Scientist: Our nanobody covers a helical surface of a CdiI immunity protein domain-containing protein from an Acidobacteriota bacterium, a patch that mixes charged, polar and hydrophobic side chains.

The target sequence is: MSRGDDSRIDPADYSALSNFLRGYLHEDSALEYESPRAAAQAFRKDADERETSIVRSELDHLLQVTSAVPESQLIRILADQLGCRRHFRTRKEVEQLRDALK

The starting nanobody is: QVQLQESGGGLVQPGGSLRLSCSASGSISSFLAVGWYRQALGKQRELVANIDRFGPIIYIDSVKGRFTISRDNAKNMVYLQMNSLKPEDTAVYFCNALRAGPGGGGPNIDYWGQGTQVTVSS

Computed backbone of the complex, before any changes:
Amino acid sequence: MSRGDDSRIDPADYSALSNFLRGYLHEDSALEYESPRAAAQAFRKDADERETSIVRSELDHLLQVTSAVPESQLIRILADQLGCRRHFRTRKEVEQLRDALK
Amino acid sequence: QVQLQESGGGLVQPGGSLRLSCSASGSISSFLAVGWYRQALGKQRELVANIDRFGPIIYIDSVKGRFTISRDNAKNMVYLQMNSLKPEDTAVYFCNALRAGPGGGGPNIDYWGQGTQVTVSS
């Protein structure tokens, strides 16, 4: 499935998601939040409904465009391109983060 | 910085139509969202319609079916077609654009136009 650069993304298309990941799922986030779900809940309280909707929409779009690539590549995109420092192991965990941003 | 300029407001009779336009000095395709808000005299500014970059178009209930937001990325324009206008639609209408904040974790940045008056009166 992953062949060369066919699943490349443009990080500029995911800037709100990246801001969320860098701010709430940073290297020390486990000291502040019990889980990625708790981090998402804190973000919803800090942000307004429009900002939360934008982040969820970007994450949903990322999940759609990476649906045919290995989950390890999705995890690397989140970490290496979008700044997530909280470790995700599976696509399902990332989907659970999206659903917590409702 | 991004500058937004509204036009197309005016005085119209109930049931009438107006088309608001918003020109942006920069590329709107790079914004997280673009939209229209309104503020009636003595009231707080409220969302009217919004287009997320990847999400659905959102309208408040009171304008659904009557107002249509659209954008033209090539011309850096955002539009609000307002049909079946009612006196309660009377307000200053503001174009809004939301851009990602600098760096990680920072707040996003709202840009606002100066506003255009819409008055619906017999």

How do the two meet?

Colleague: All the structures and outcomes here are model predictions, untested by experiment. Residues are numbered sequentially along each chain, with no antibody numbering scheme.

The binder spans two stretches of the target, roughly Ala12 to Arg22 and Glu49 to His61. The target's Arg50 forms hydrogen bonds with the binder's Tyr37 and Asn96 and a salt bridge with Asp110, while Leu98 lies against it. In CDR1, Leu32 touches the target's Ala16 and Ile54. In CDR2, Phe54 rests on the target's Asp13, Tyr14, Glu58 and His61. CDR3 also reaches the target's Ser15 and Asn19.

Scientist: Each variant is compared with the working design, which for now is the starting nanobody. What does G104E in CDR3 do?

Colleague: It is superior by the score and becomes the working design. The binder's Gly104 only grazes the target's Asn19 and Arg22, whereas glutamate reaches Arg22 and forms a salt bridge.

Contacts shift elsewhere too. The binder's Ile58 gains contact with the target's Glu49 and Ser53, Leu32 leaves Ala16 and Ile54, and Arg53 loses a hydrogen bond to the backbone of the target's Ala12. The gain could come from the charge pair, from this rearrangement, or from both.

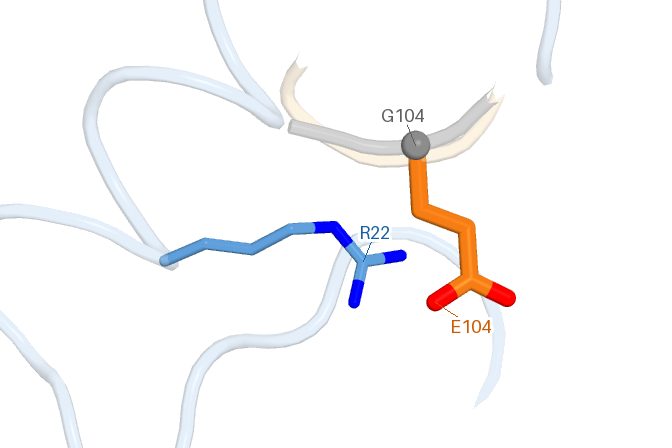
G104E near the target's Arg22, with the old binder laid onto the new pose, the old side chain in gray, the new one in orange and target residues in blue. These views use one predicted model apiece and draw its polar contacts as dashes; the text follows the consensus of the predictions, so the two can differ.

Scientist: What about F54L in CDR2?

Colleague: That variant is far inferior by the score. In the working design, the binder's Phe54 lies against the target's Glu58 and His61. With leucine, the complex has no reliable predicted arrangement, so I can't describe new contacts. Leucine is still hydrophobic, but it lacks the broad, flat ring that probably suits this surface.

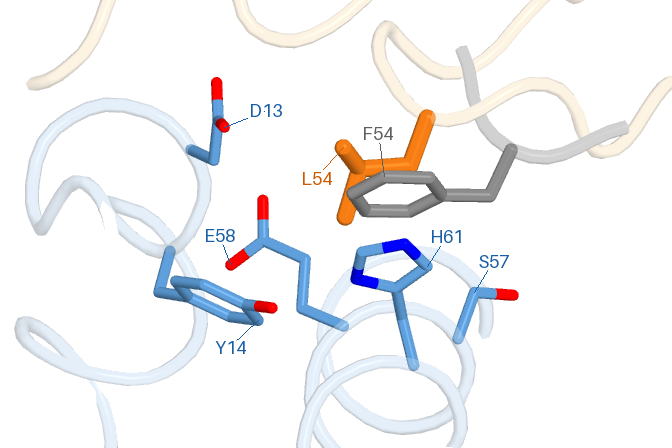
F54L with the target's Asp13, Tyr14, Ser57, Glu58 and His61.

Scientist: And L98V in CDR3?

Colleague: By the score it is far inferior, so leucine stays. The binder's Leu98 leans on the target's Arg50, whose side chain offers a hydrocarbon stretch as well as a charge. With valine, the binder's placement becomes uncertain. Valine is shorter and branches nearer the backbone, so it may cover the arginine less well.

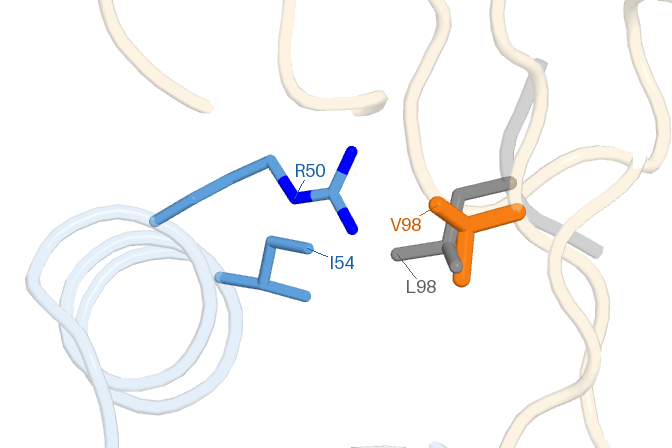
L98V with the target's Arg50 and Ile54.

Scientist: How does G105H fare, in the glycine-rich part of CDR3?

Colleague: It is inferior by the score, and Gly105 remains. The glycine's backbone hydrogen-bonds to the target's Asn19. Histidine gives up that bond and lies against the target's Arg22 instead. Glycine permits backbone shapes that other residues find difficult, and the loop may need that freedom here.

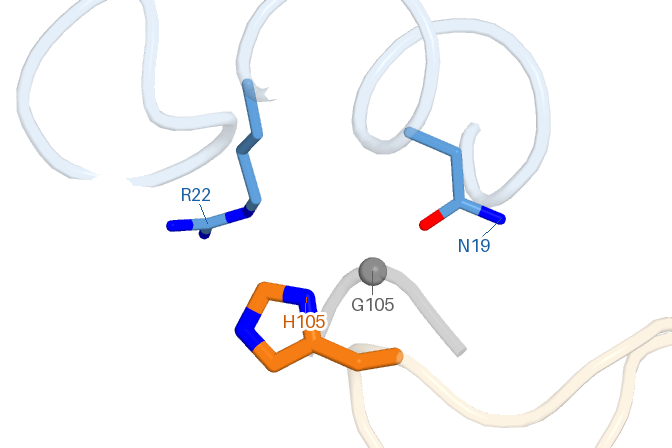
G105H with the target's Asn19 and Arg22.

Scientist: What if the edit there is G105E?

Colleague: Then the variant is far inferior by the score. In place of the complex with glycine's backbone bond to the target's Asn19, there is no dependable docking to inspect. An acid helps at binder position 104, yet having the target's Arg22 nearby isn't enough at 105. Both replacements fit the idea that this spot favors a small, flexible residue.

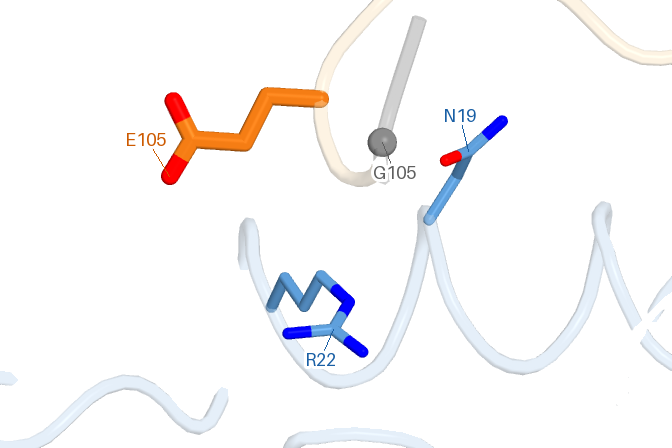
G105E with the target's Asn19 and Arg22.

Scientist: Back in CDR2, what happens with F54I?

Colleague: This too is far inferior by the score. Phenylalanine's contacts with the target's Glu58 and His61 give way to a complex too uncertain to interpret. Leucine and isoleucine both fall short, which suggests that the ring's size or shape matters beyond its hydrophobicity. The binder keeps Phe54.

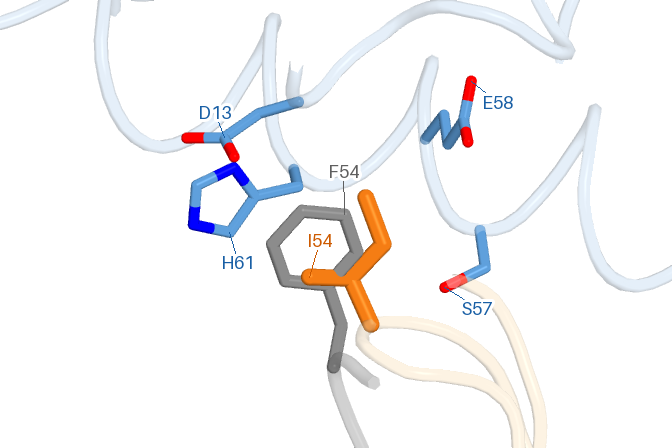
F54I, with the variant laid onto the earlier design's pose, beside the target's Asp13, Ser57, Glu58 and His61.

Scientist: Staying in CDR2, how does N50L compare?

Colleague: The score is about level, and the working design keeps asparagine. The binder's Asn50 sits against the target's Arg50, and leucine does the same. The two side chains are similar in size, so filling the space may count for more here than polarity.

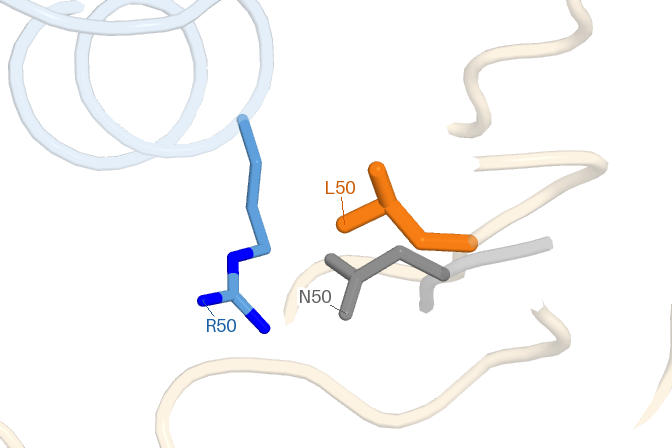
The binder's N50L edit with the target's Arg50.

Scientist: What does L98D do in CDR3?

Colleague: It comes out far inferior by the score. Aspartate might seem a natural partner for the target's Arg50, but it replaces leucine's contact with no trustworthy binding geometry at all. The binder's Asp110 already supplies a countercharge. Aspartate and valine are both shorter than leucine, so I infer that position 98 needs nonpolar reach.

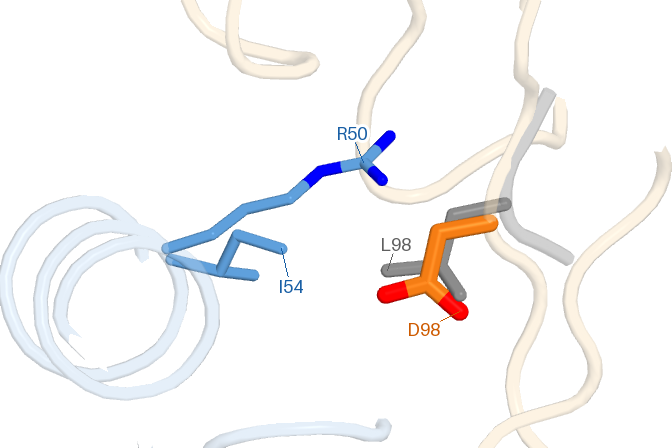
L98D with the target's Arg50 and Ile54.

Scientist: And L32I, over in CDR1?

Colleague: That one is superior by the score and joins Glu104 in the working design. Since G104E, the binder's Leu32 has only brushed the target's Ser15 and Glu58. Isoleucine settles against the target's Ile54, restoring a hydrophobic contact. It has the same atoms as leucine, so the different branching probably puts them where this surface can use them.

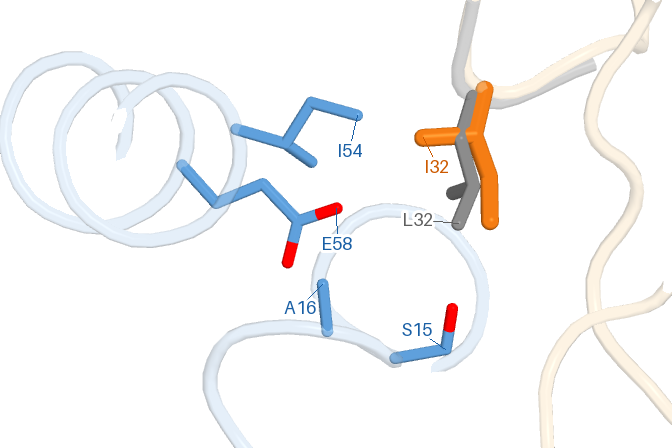
L32I with the target's Ser15, Ala16, Ile54 and Glu58.

Scientist: How about D52E in CDR2?

Colleague: By the score, the variant is far inferior, and Asp52 stays. The binder's aspartate hydrogen-bonds to the target's Ser57, while with glutamate no credible complex emerges. The charge is unchanged, so length is the likely problem. An extra methylene could push the carboxylate past its partner or crowd the interface.

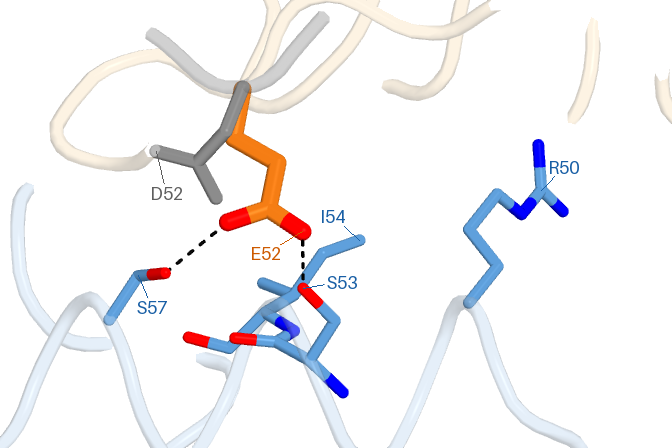
D52E with the target's Arg50, Ser53, Ile54 and Ser57.

Scientist: What comes of P56T in the same loop?

Colleague: It is far superior by the score, so the working design now carries Thr56 along with Ile32 and Glu104. The binder's Pro56 simply rests against the target's Ser57. Threonine keeps that contact and adds a hydrogen bond to the serine, and the binder's Ala33 also comes into contact with the target's Ile54.

Threonine offers a hydroxyl and a backbone NH, both of which proline lacks, and it lifts the ring's constraint on the loop. The new bond and a closer fit plausibly both contribute.

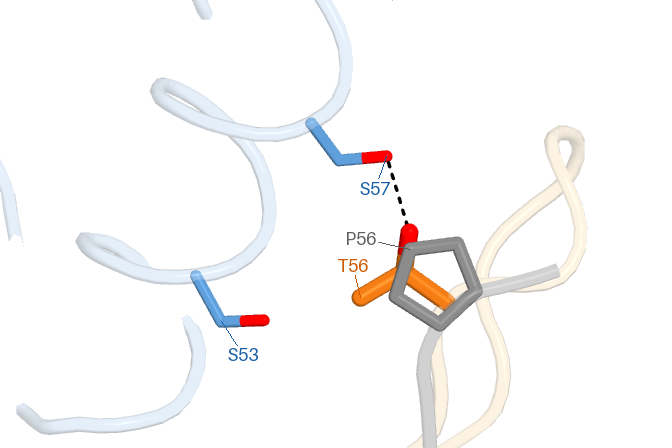
P56T with the target's Ser53 and Ser57.

Scientist: What does L98V do on this updated background?

Colleague: It is inferior by the score, though less severely than before. This time the complex remains interpretable, and valine touches the target's Arg50 as leucine does. The list of contacts therefore doesn't explain the loss, although poorer coverage by a shorter side chain would fit. The edits at binder positions 32 and 56 may help the interface tolerate it, but Leu98 stays.

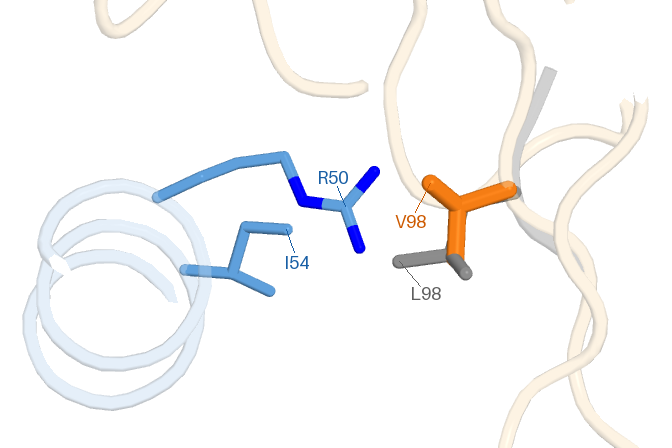
L98V in the updated design, with the target's Arg50 and Ile54.

Scientist: And G106A in CDR3?

Colleague: It is about equal by the score and isn't carried forward. In the working design, the backbone of the binder's Gly106 hydrogen-bonds to the target's Asn19, and alanine preserves that bond. A backbone contact needn't depend on the side chain, and there seems to be room for a methyl group.

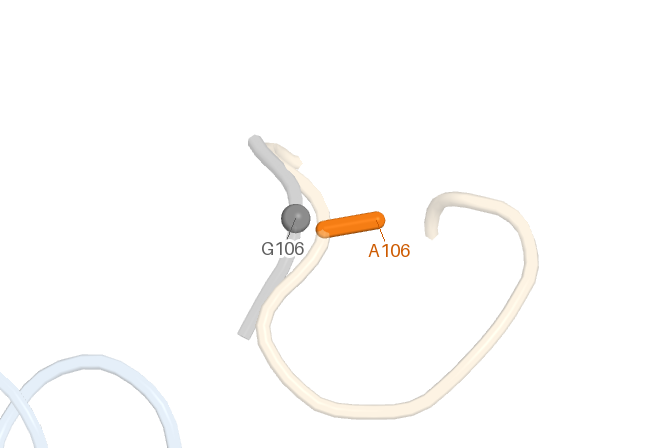
G106A, with no target residue near enough to be drawn.

Scientist: What happens with E104P, in that same loop?

Colleague: The score is essentially unchanged, and Glu104 is retained. Glutamate lies along the target's Arg22 and forms a salt bridge with it, while proline makes only glancing contact. So the salt bridge appears dispensable at this stage, which is a reason not to credit it with the whole G104E gain. Proline might compensate by stiffening the loop, but the contacts don't settle that.

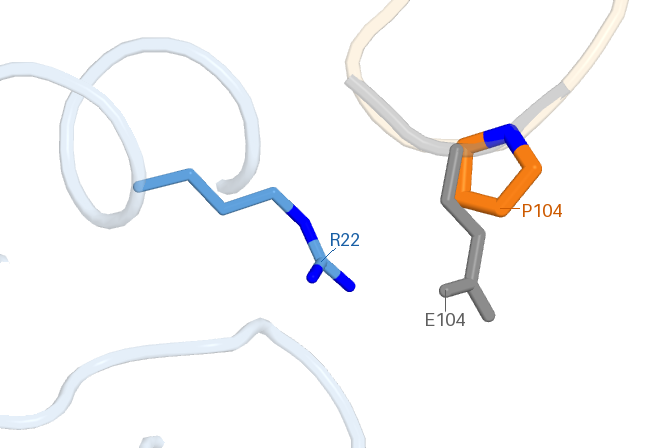
E104P with the target's Arg22.

Scientist: How does the neighboring edit G103R do?

Colleague: It roughly ties by the score, so glycine stays. Neither glycine nor arginine at binder position 103 keeps a consistent contact with the target. The position probably faces solvent, where a long, charged side chain has little effect.

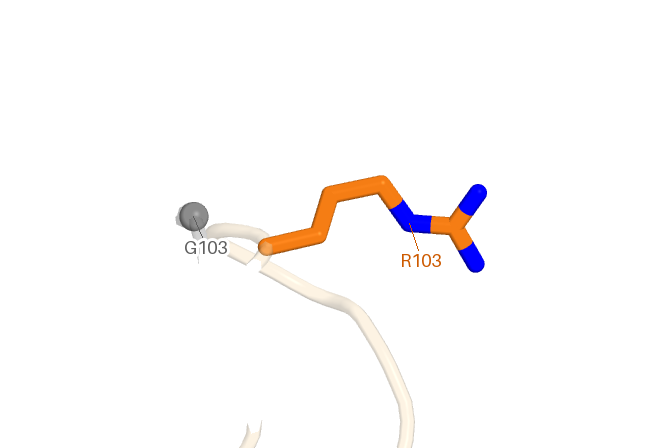
G103R, with no target residue close enough to appear.

Scientist: And G106S?

Colleague: The score shows no real difference, and the working design stays as it is. Glycine's backbone bond to the target's Asn19 dwindles to a faint contact with serine. Alanine keeps the bond and serine loses it, with similar outcomes, so it seems to add little.

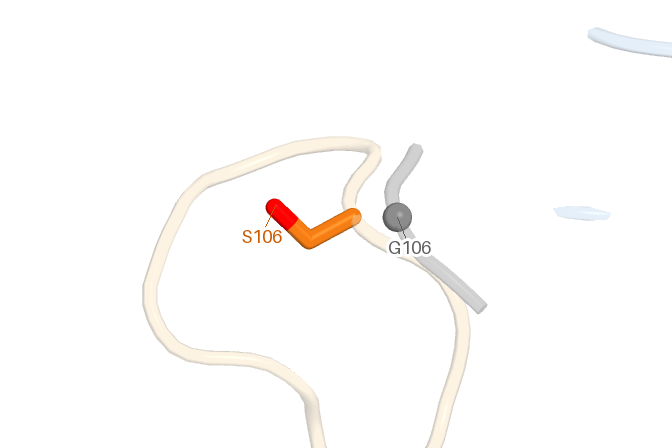
G106S, with no target residue within drawing range.

Scientist: Where does that leave the design?

Colleague: The best design overall combines L32I, P56T and G104E. It is far superior to the start by the score, and its interface is predicted with confidence.

Its sequence is: QVQLQESGGGLVQPGGSLRLSCSASGSISSFIAVGWYRQALGKQRELVANIDRFGTIIYIDSVKGRFTISRDNAKNMVYLQMNSLKPEDTAVYFCNALRAGPGEGGPNIDYWGQGTQVTVSS

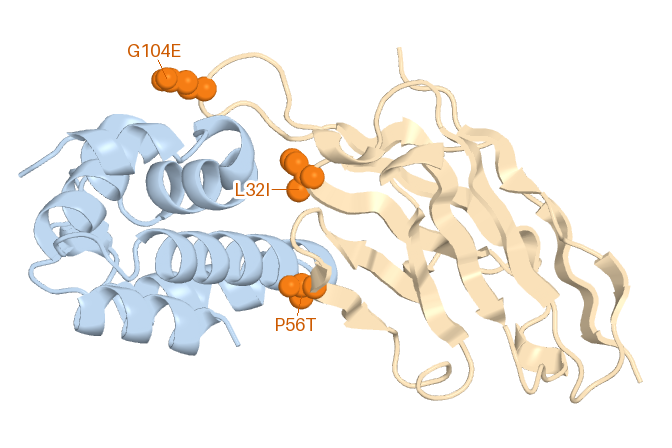
The whole final complex, with the target in pale blue, the binder in pale orange and the side chains that differ from the start as orange spheres.

Scientist: So what does this target want from a binder?

Colleague: The predictions favor surrounding the target's Arg50 with both polar and nonpolar partners. The binder's Tyr37 and Asn96 supply hydrogen bonds and Asp110 a salt bridge, though none of these is varied here. Leucine is preferred at 98, while position 50 takes asparagine or leucine. Ile58 extends that contact to the target's Glu49 and Ser53.

The target's Ser57 favors the short acid Asp52 and the small, polar Thr56. The target's Ile54 suits the nonpolar Ile32 and Ala33. The surface formed by its Asp13, Glu58 and His61 favors the aromatic ring of the binder's Phe54, with Arg53 next door forming a salt bridge to Asp13.

Near the target's Asn19 and Arg22, the binder does well with glutamate or proline at 104 and glycine at 105, while 103 and 106 tolerate the replacements tried. The predictions argue against leucine or isoleucine at 54, a shorter side chain at 98, a longer acid at 52, and histidine or glutamate at 105.